# Side-chain swaps in a nanobody against a Cellvibrionaceae IraD/Gp25-like protein

The target was an IraD/Gp25-like domain-containing protein from Cellvibrionaceae.

Target sequence: MQGMNAETGKALNGIEHLKQSIHDILSTPVGTRVMRRSYGSRLMYLLDQPMNAYLIATIQAAVVEALDHYESRIKLNRVVVDNTADGRVDLTIEGFYVPDRRVIRLENITIRPG

Starting nanobody: QVQLQESGGGLVQPGGSLRLSCAASGSIFSFIGMGWYRQTPGNQRELVATIFMDGGITYADSLKGRFTISRENAENTVYLQMNSLKPEDTAIYYCKYAGSSSRTTLIVYWGQGTQVTVSS

The two are predicted to dock like this:
Amino acid sequence: MQGMNAETGKALNGIEHLKQSIHDILSTPVGTRVMRRSYGSRLMYLLDQPMNAYLIATIQAAVVEALDHYESRIKLNRVVVDNTADGRVDLTIEGFYVPDRRVIRLENITIRPG
Amino acid sequence: QVQLQESGGGLVQPGGSLRLSCAASGSIFSFIGMGWYRQTPGNQRELVATIFMDGGITYADSLKGRFTISRENAENTVYLQMNSLKPEDTAIYYCKYAGSSSRTTLIVYWGQGTQVTVSS
């Protein structure tokens, strides 16, 4: 199924749609969707805190929690926190992409406030 | 490197209960989270319940409070108490372990699954 890029209106292919969905899930604070109050992640609530090993582990947990709940097209194998700066988190996500039955690696997933 | 052993599955009548357990062993990475997922033939795997290092617990939106996840403090073992079971709960239930292999990297491990069958 092809999705639509909300900003440009252009059709997205399968992997691009998956990446956009992952970005949307991780960037949506839990409790902010009127019709889906559990949708999203708690990641956005973590980004204003000082970075340390515990917060990085909590970020990793928030990513797994949200994606396992809301994005069934990927079976996660690995989550890498590539960078944490200025309230921003850069992620690499690796997993089995169910529609194509192959492992994929999604790089440069940037989550930030606003 | 991590081995997951699920147990507690089986055949049960509607309205019955089962308690699943999953023990993690081997060269265990630092605990981040554990959980239960289920899958029926021809369908995508779906979340049942997870418990994380901070004690946070998440259940699937479709659960009606019938399942309870818990974790044994001194051991890497997680339990799923399943009450008021219905035929639609029939599935293979998989355990997942998520651990920190480095400061920046989380690795996910999956068990082989245990069959739960709810039928009269």

All structures and effects on binding described here were computed, and none has been tested by experiment.

## Asp54Glu/Val108Thr

In the starting nanobody, the first parent, Asp54 of CDR2 formed a salt bridge with target Arg42. Val108 of CDR3 rested against target Leu76 and Asn77 and paired with the Asn77 backbone. The mutant was predicted to bind more weakly and was dropped.

Glu54 lay against target Tyr54 and made no salt bridge, despite retaining the charge. Thr108 kept the backbone pairing but traded its packing for a hydrogen bond to the Leu76 backbone. Either loss could explain the decline.

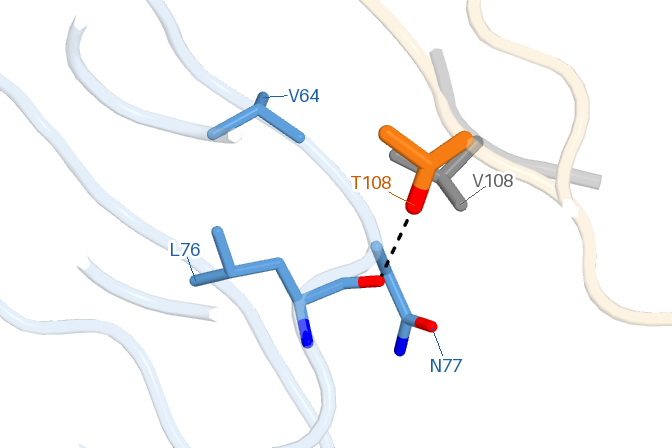
Val108Thr, with the old side chain in gray, the new one in orange, and target Val64, Leu76 and Asn77 in blue. Dashes in these pictures mark polar contacts in a single prediction; the description keeps to bonds found in a majority of the models.

## Arg103Ser

Arg103 of CDR3 only grazed target Ile56 and Gln60. Computed binding was essentially unchanged by the swap, and the parent was retained. Serine made the same marginal contacts, suggesting that arginine's length and charge contributed little here.

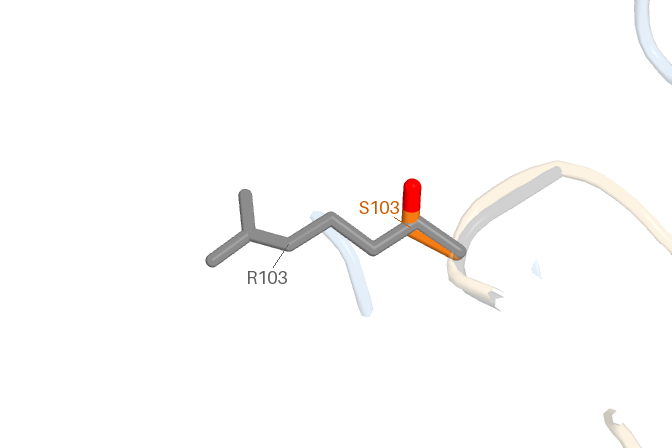
The Arg103Ser swap, with no target residue near enough to be drawn.

## Met53Phe

Met53 of CDR2 lay on a target helix, against Tyr54, Ala57 and Thr58. The swap was computed to be favorable, and this mutant became the parent.

Phe53 kept those contacts and also reached target Ala61. Nearby, binder Ile32 gained contact with target Gln60, and binder Phe52 with target Val64. Small alanine side chains leave room on a helix surface, which a broad, rigid ring probably covered better than flexible methionine.

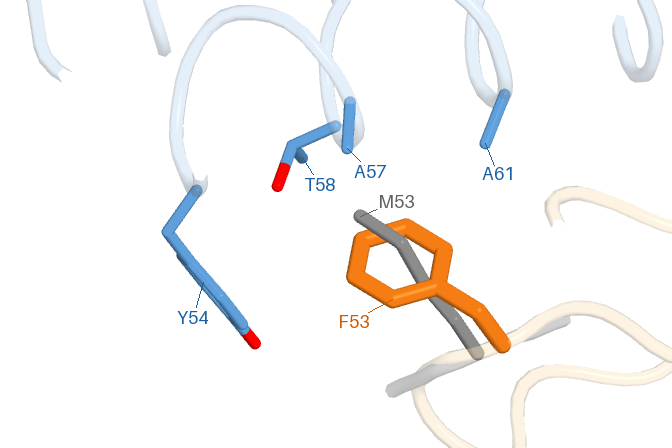
Met53Phe beside target Tyr54, Ala57, Thr58 and Ala61.

## Ser100His/Ile107Val

Within CDR3, Ser100 had only faint contact with target Gln60, while Ile107 leaned on target Arg78. The mutant was inferior by the score, so neither swap was kept.

His100 packed against Gln60 and hydrogen-bonded to it, and Val107 still reached Arg78. However, binder Ile32 lost Gln60, and framework Trp110 lost both its packing on target Lys75 and its hydrogen bond to the target Leu76 backbone. These indirect losses may have outweighed the local gain.

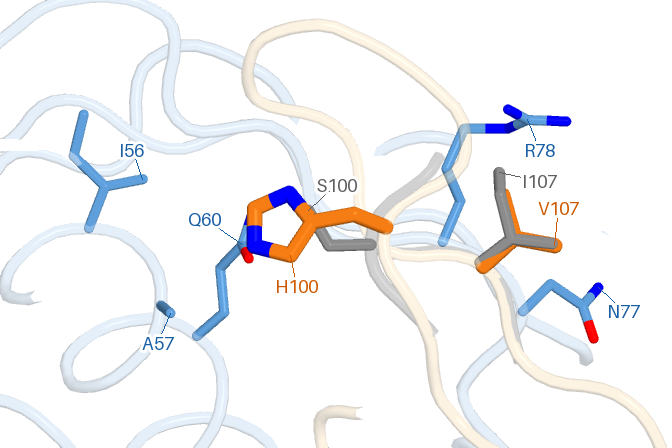
Ser100His/Ile107Val with target Ile56, Ala57, Gln60, Asn77 and Arg78.

## Thr105Trp

Thr105 of CDR3 sat against Arg78 on a target strand. With tryptophan there, computed binding went down sharply, and the parent stood.

Trp105 touched target Arg78 and Val80, and its backbone hydrogen-bonded to target Gln60. Meanwhile, binder Ile107 came away from Arg78 and binder Trp110 from target Lys75. The bulky indole probably made its contacts at the expense of the fit farther along the strand.

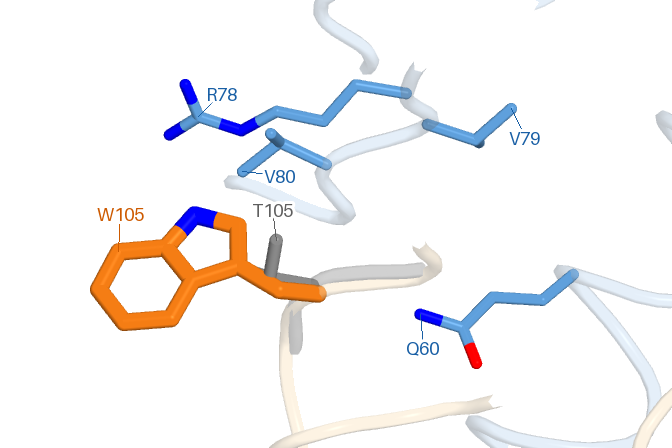
Thr105Trp with target Gln60, Arg78, Val79 and Val80.

## Arg103Leu/Leu106Val

Arg103 of CDR3 skimmed target Asn52, Ala53, Ile56 and Gln60. Binder Leu106 bridged the target's helix and strand, touching Gln60, Val64 and Val79 and pairing with the Val79 backbone. These swaps were computed to be unfavorable and were discarded.

Leu103 gained packing on Ile56 and a hydrogen bond from its backbone to Gln60. Val106 kept the pairing, but its side chain reached only Gln60. The likeliest cost was that valine was too short to fill the hydrophobic space between Val64 and Val79, although that swap was not tested alone.

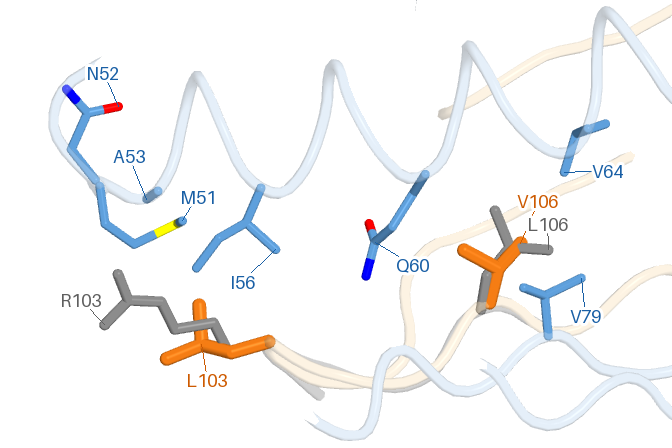
Arg103Leu/Leu106Val with target residues including Ile56, Gln60, Val64 and Val79.

## Thr58Ser/Ser100Lys

Thr58 of the binder's CDR2 hydrogen-bonded to target Glu65 and lay against target His69, while Ser100 of CDR3 scarcely reached target Gln60. The mutant was predicted to bind more tightly and replaced the parent.

Ser58 reversed the earlier arrangement, packing on Glu65 and hydrogen-bonding to His69. Lys100 lay along target Ala57 and hydrogen-bonded to Gln60, a role that suits a long aliphatic chain with a polar tip. Binder Arg103 also settled on target Ala53, though binder Ile32 lost Gln60. Lysine's reach plausibly helped, but the gain could not be assigned to either swap alone.

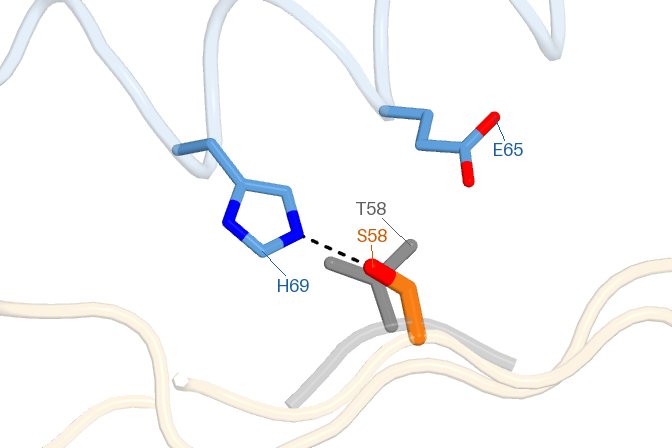
Binder Thr58Ser with target Glu65 and His69.

## Ile107Glu

Ile107 of CDR3 packed against target Arg78. The glutamate mutant was level with the parent by the score and was not adopted.

Glu107 preserved the packing and added a salt bridge to Arg78, while binder Arg103 lost target Ala53 and binder Leu106 lost target Val64. Those losses, or the cost of stripping water from the charges, may have cancelled the benefit of the ion pair.

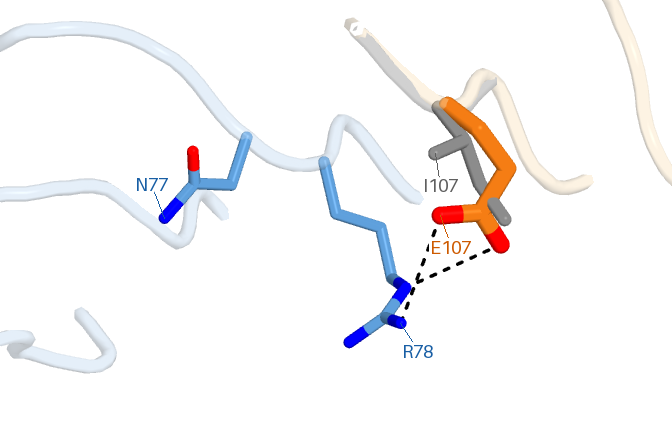
Ile107Glu with target Asn77 and Arg78.

## Thr50Ser/Phe53Thr

In CDR2, Thr50 hydrogen-bonded to target Asp68, and Phe53 covered target Tyr54, Ala57, Thr58 and Ala61. Computed binding went down steeply, leaving the parent in place.

Neither new residue held a stable contact with the target. Removing the ring from the helix was probably a major cost, given the earlier gain from Met53Phe, but the lost bond to Asp68 may also have mattered.

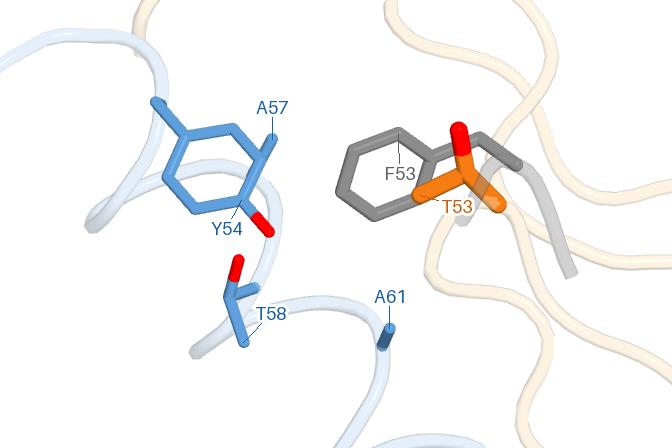
Phe53Thr with target Tyr54, Ala57, Thr58 and Ala61.

## Phe53Val/Leu106Tyr

Phe53 of CDR2 occupied the target helix patch from Tyr54 to Ala61, and Leu106 of CDR3 sat among target Gln60, Val64 and Val79. This mutant was far inferior by the score and was rejected.

The complex could not be modeled reliably, so no new contacts could be assigned. Valine may have been too small for the helix patch and tyrosine too large for the leucine site, but this remained conjecture.

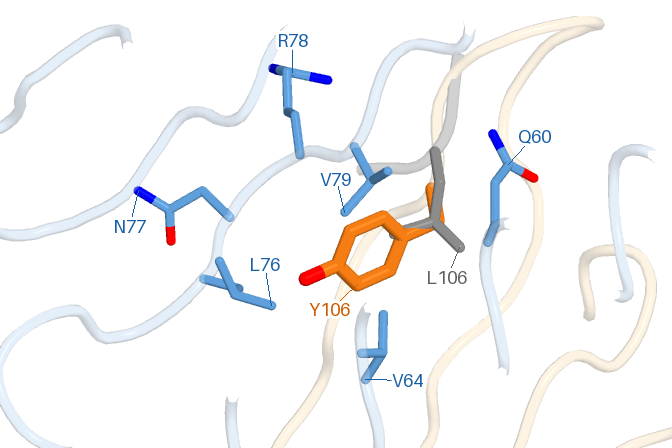
Leu106Tyr with target Gln60, Val64 and Leu76 through Val79.

## Leu106Gln/Val108His

Both CDR3 residues paired with the target strand, Leu106 packing on target Gln60, Val64 and Val79, and Val108 on target Leu76 and Asn77. The mutant was predicted to bind much more weakly and was set aside.

The backbone pairing survived. Gln106 hydrogen-bonded to the Gln60 backbone but lost Val64, which His108 now touched in addition to Leu76 and Asn77. With so much contact preserved, the penalty probably came from burying polar groups against a largely hydrophobic surface.

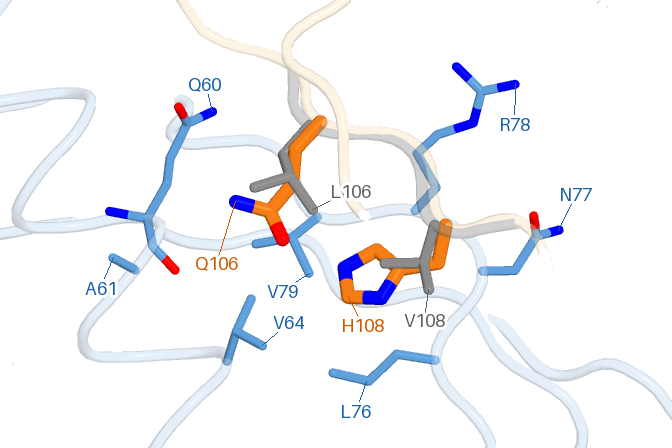
Leu106Gln/Val108His with target residues including Gln60, Val64, Leu76, Asn77 and Val79.

## Thr50Lys/Tyr59Ile

Thr50 of CDR2 formed a hydrogen bond with target Asp68, and Tyr59 of the same loop just brushed target His69. The pair of swaps was computed to be strongly unfavorable and was not carried forward.

Lys50 formed no salt bridge with Asp68, instead lying against target Glu65 and bonding to its backbone. Ile59 had no lasting target contact. Binder Leu47, Phe52 and Arg103 lost their packing on target Asp68, Val64 and Ala53, respectively. The long lysine may have crowded its neighbors, or removing the tyrosine may have unsettled CDR2.

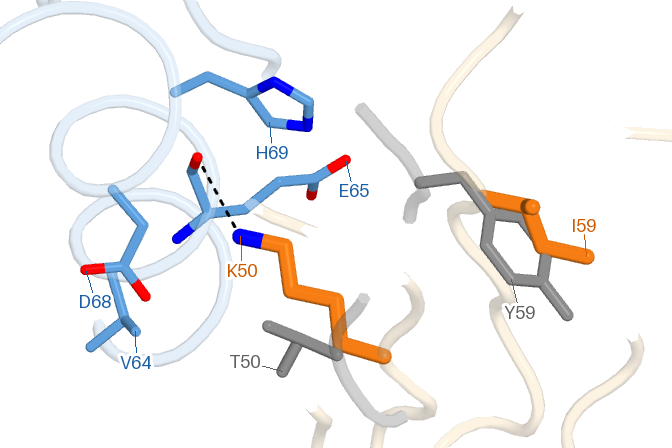
Thr50Lys/Tyr59Ile with target Val64, Glu65, Asp68 and His69.

## Thr104Phe/Ile107Leu

Thr104 of CDR3 used its backbone to hydrogen-bond with target Gln60 and Val81, and binder Ile107 rested on target Arg78. Predicted binding stayed about the same, as did the choice of parent.

Phe104 kept the backbone bonds and added packing on target Ile56 and Val81, while Leu107 still met Arg78. However, binder Arg103 lost Ile56 and binder Lys100 lost target Ala57, so the ring seemed to redistribute contact without a net benefit.

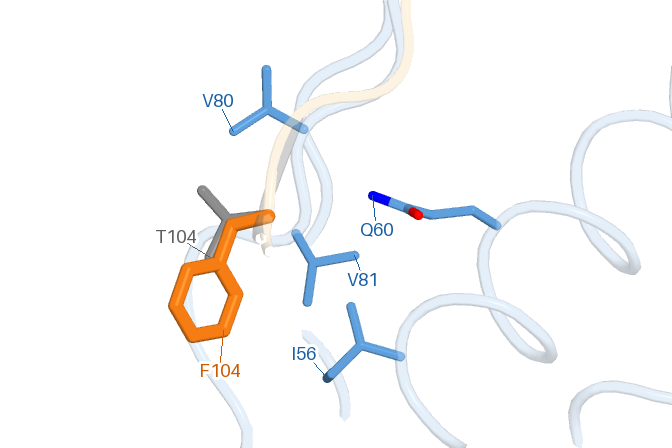
Thr104Phe with target Ile56, Gln60, Val80 and Val81.

## Thr104Ser/Val108Tyr

These residues marked the ends of the paired CDR3 segment, Thr104 bonding to the backbone of target Val81 and Val108 to that of target Asn77. By the score, the mutant was greatly inferior, and the parent was kept.

The pairing slipped out of register: Ser104 now bonded to target Val79 and binder Leu106 to Asn77, leaving Tyr108 only glancing contact with target Val64 and Leu76. Framework Gln44 also lost target Ser72, and a new hydrogen bond from binder Asp61 to target Ser38 evidently did not compensate. Tyrosine may have been too large for the valine site and displaced the segment.

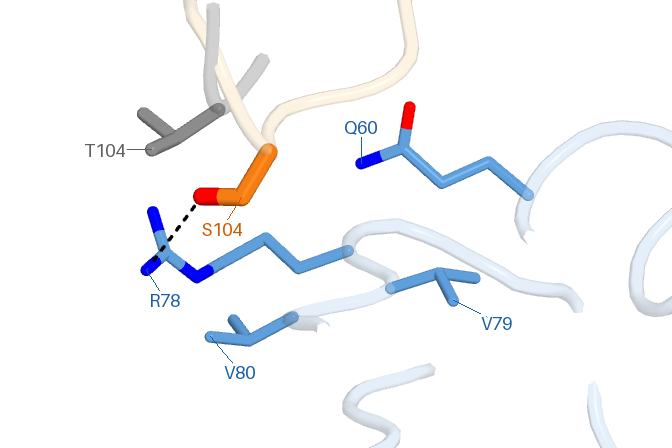
Thr104Ser with target Gln60, Arg78, Val79 and Val80, showing the parent superimposed on the mutant's pose.

## Lys96Thr/Lys100Tyr

In CDR3, Lys96 formed a salt bridge with target Asp68, while Lys100 touched target Ala57 and hydrogen-bonded to target Gln60. Computed binding went down by a wide margin, and both lysines were retained.

No dependable binding arrangement emerged, so contacts could not explain the result. Threonine cannot form the salt bridge, which made that loss a plausible cause, but a poor fit of Tyr100 was also possible.

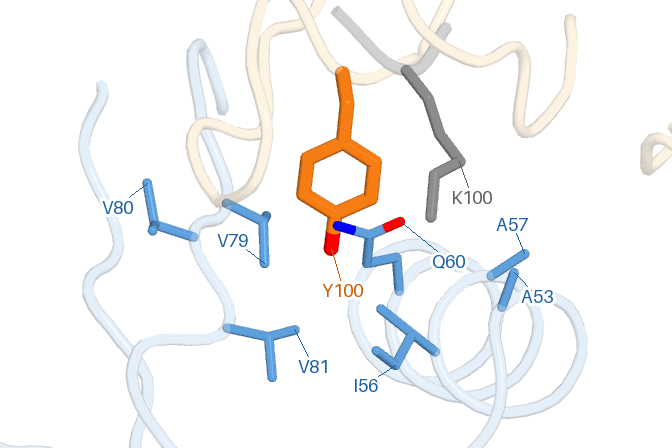
Lys100Tyr, with the mutant superimposed on the parent's pose, near target residues including Ile56, Ala57 and Gln60.

## Gly99Gln/Ser101Pro

Neither Gly99 nor Ser101 of CDR3 made persistent contact with the target. The mutant was superior by the score and became the parent.

Gln99 and Pro101 also lacked stable target contacts, so the interface offered no direct explanation. Replacing glycine and introducing proline both restrict backbone motion, and may have helped hold the loop in its bound shape.

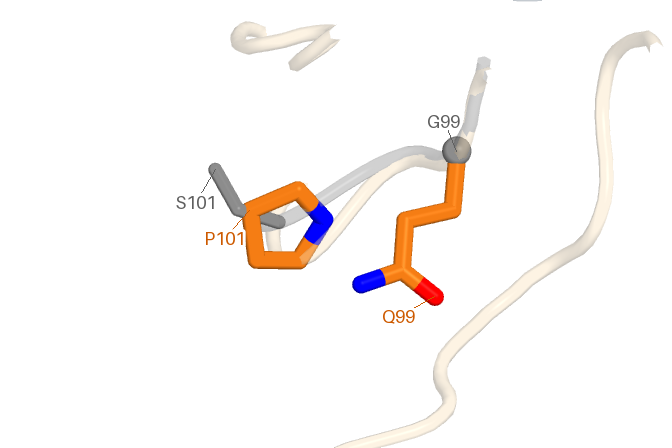
Gly99Gln/Ser101Pro, with no target residue close enough to appear.

## Arg103Tyr

In this parent, Arg103 of CDR3 lay against target Ala53 and Ile56. The swap was computed to be neutral, and arginine stayed. Tyr103 kept those contacts and added target Asn52. Together with the serine result, this suggested a tolerant position where extra contact counted for little.

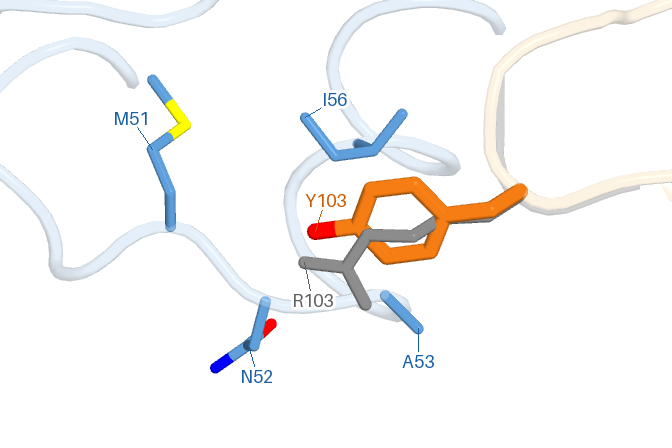
Arg103Tyr with target Met51, Asn52, Ala53 and Ile56.

## Lys100Leu/Val108Ile

Lys100 of CDR3 ran along target Ala57 to hydrogen-bond with target Gln60, and binder Val108 fitted against target Leu76 and Asn77. The mutant was predicted to bind more weakly and was not kept.

Leu100 touched Ala57 and Gln60, but its side chain could not supply the hydrogen bond. Ile108 reproduced valine's contacts. The missing bond was the more visible explanation, although crowding by the larger isoleucine could not be excluded.

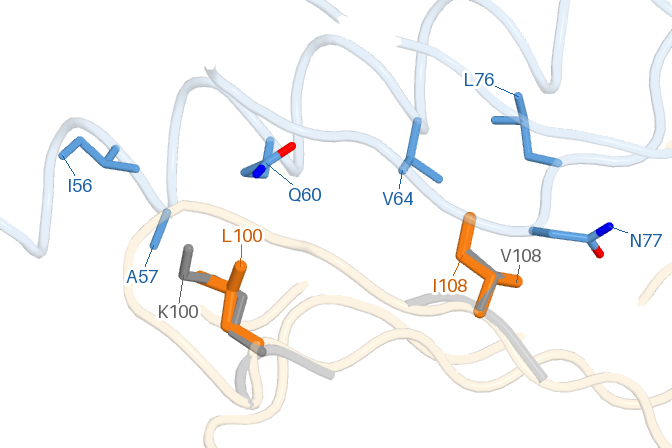
Lys100Leu/Val108Ile with target Ile56, Ala57, Gln60, Val64, Leu76 and Asn77.

## Met53Phe/Thr58Ser/Gly99Gln/Ser100Lys/Ser101Pro

The best design carried these five accumulated swaps. It was predicted to bind far more tightly than the starting nanobody, and its interface was modeled with confidence.

Final nanobody: QVQLQESGGGLVQPGGSLRLSCAASGSIFSFIGMGWYRQTPGNQRELVATIFFDGGISYADSLKGRFTISRENAENTVYLQMNSLKPEDTAIYYCKYAQKPSRTTLIVYWGQGTQVTVSS

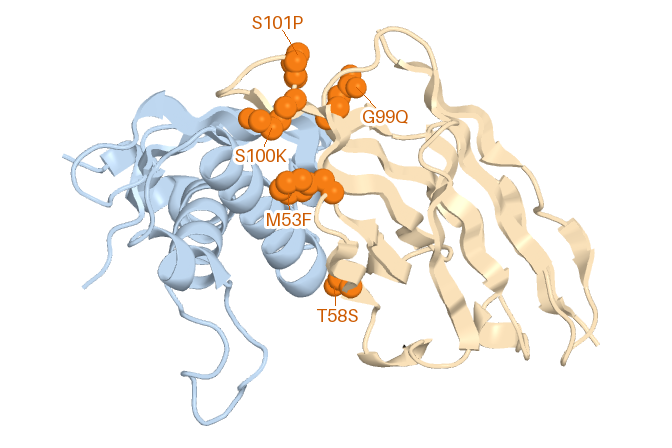
The whole final complex, with the target in pale blue, the binder in pale orange and the side chains that differ from the start as orange spheres.

## What the predictions favor against this target

On the target helix, the predictions favored an aromatic ring at binder position 53, covering target Tyr54, Ala57, Thr58 and Ala61, with binder Ile32 and Phe52 packed alongside. This was the only gain traced to a single swap. Polar contacts surrounded the patch: binder Lys100 with target Gln60, binder Ser58 with target His69, and binder Tyr37 and Lys96 with target Asp68. Binder Thr50 and Asp54 also seemed worth keeping, though each was changed only in combination.

Along the target strand, the models favored binder residues 104, 106 and 108 paired in register with target Val81, Val79 and Asn77. Aliphatic side chains of the existing size, Leu106 and Val108, appeared to suit this surface. Every mutant that altered either had weaker computed binding, although each carried a second swap. Gln99 with Pro101 was favored as well, possibly by stiffening CDR3.

The predictions argued against small residues at binder position 53, tryptophan at 105, polar or bulky residues at 106 and 108, and a shorter chain at 106. Binder positions 103 and 107 tolerated varied side chains, but added packing at the former and a salt bridge at the latter brought no computed gain. New contacts were generally of little value when they displaced existing ones.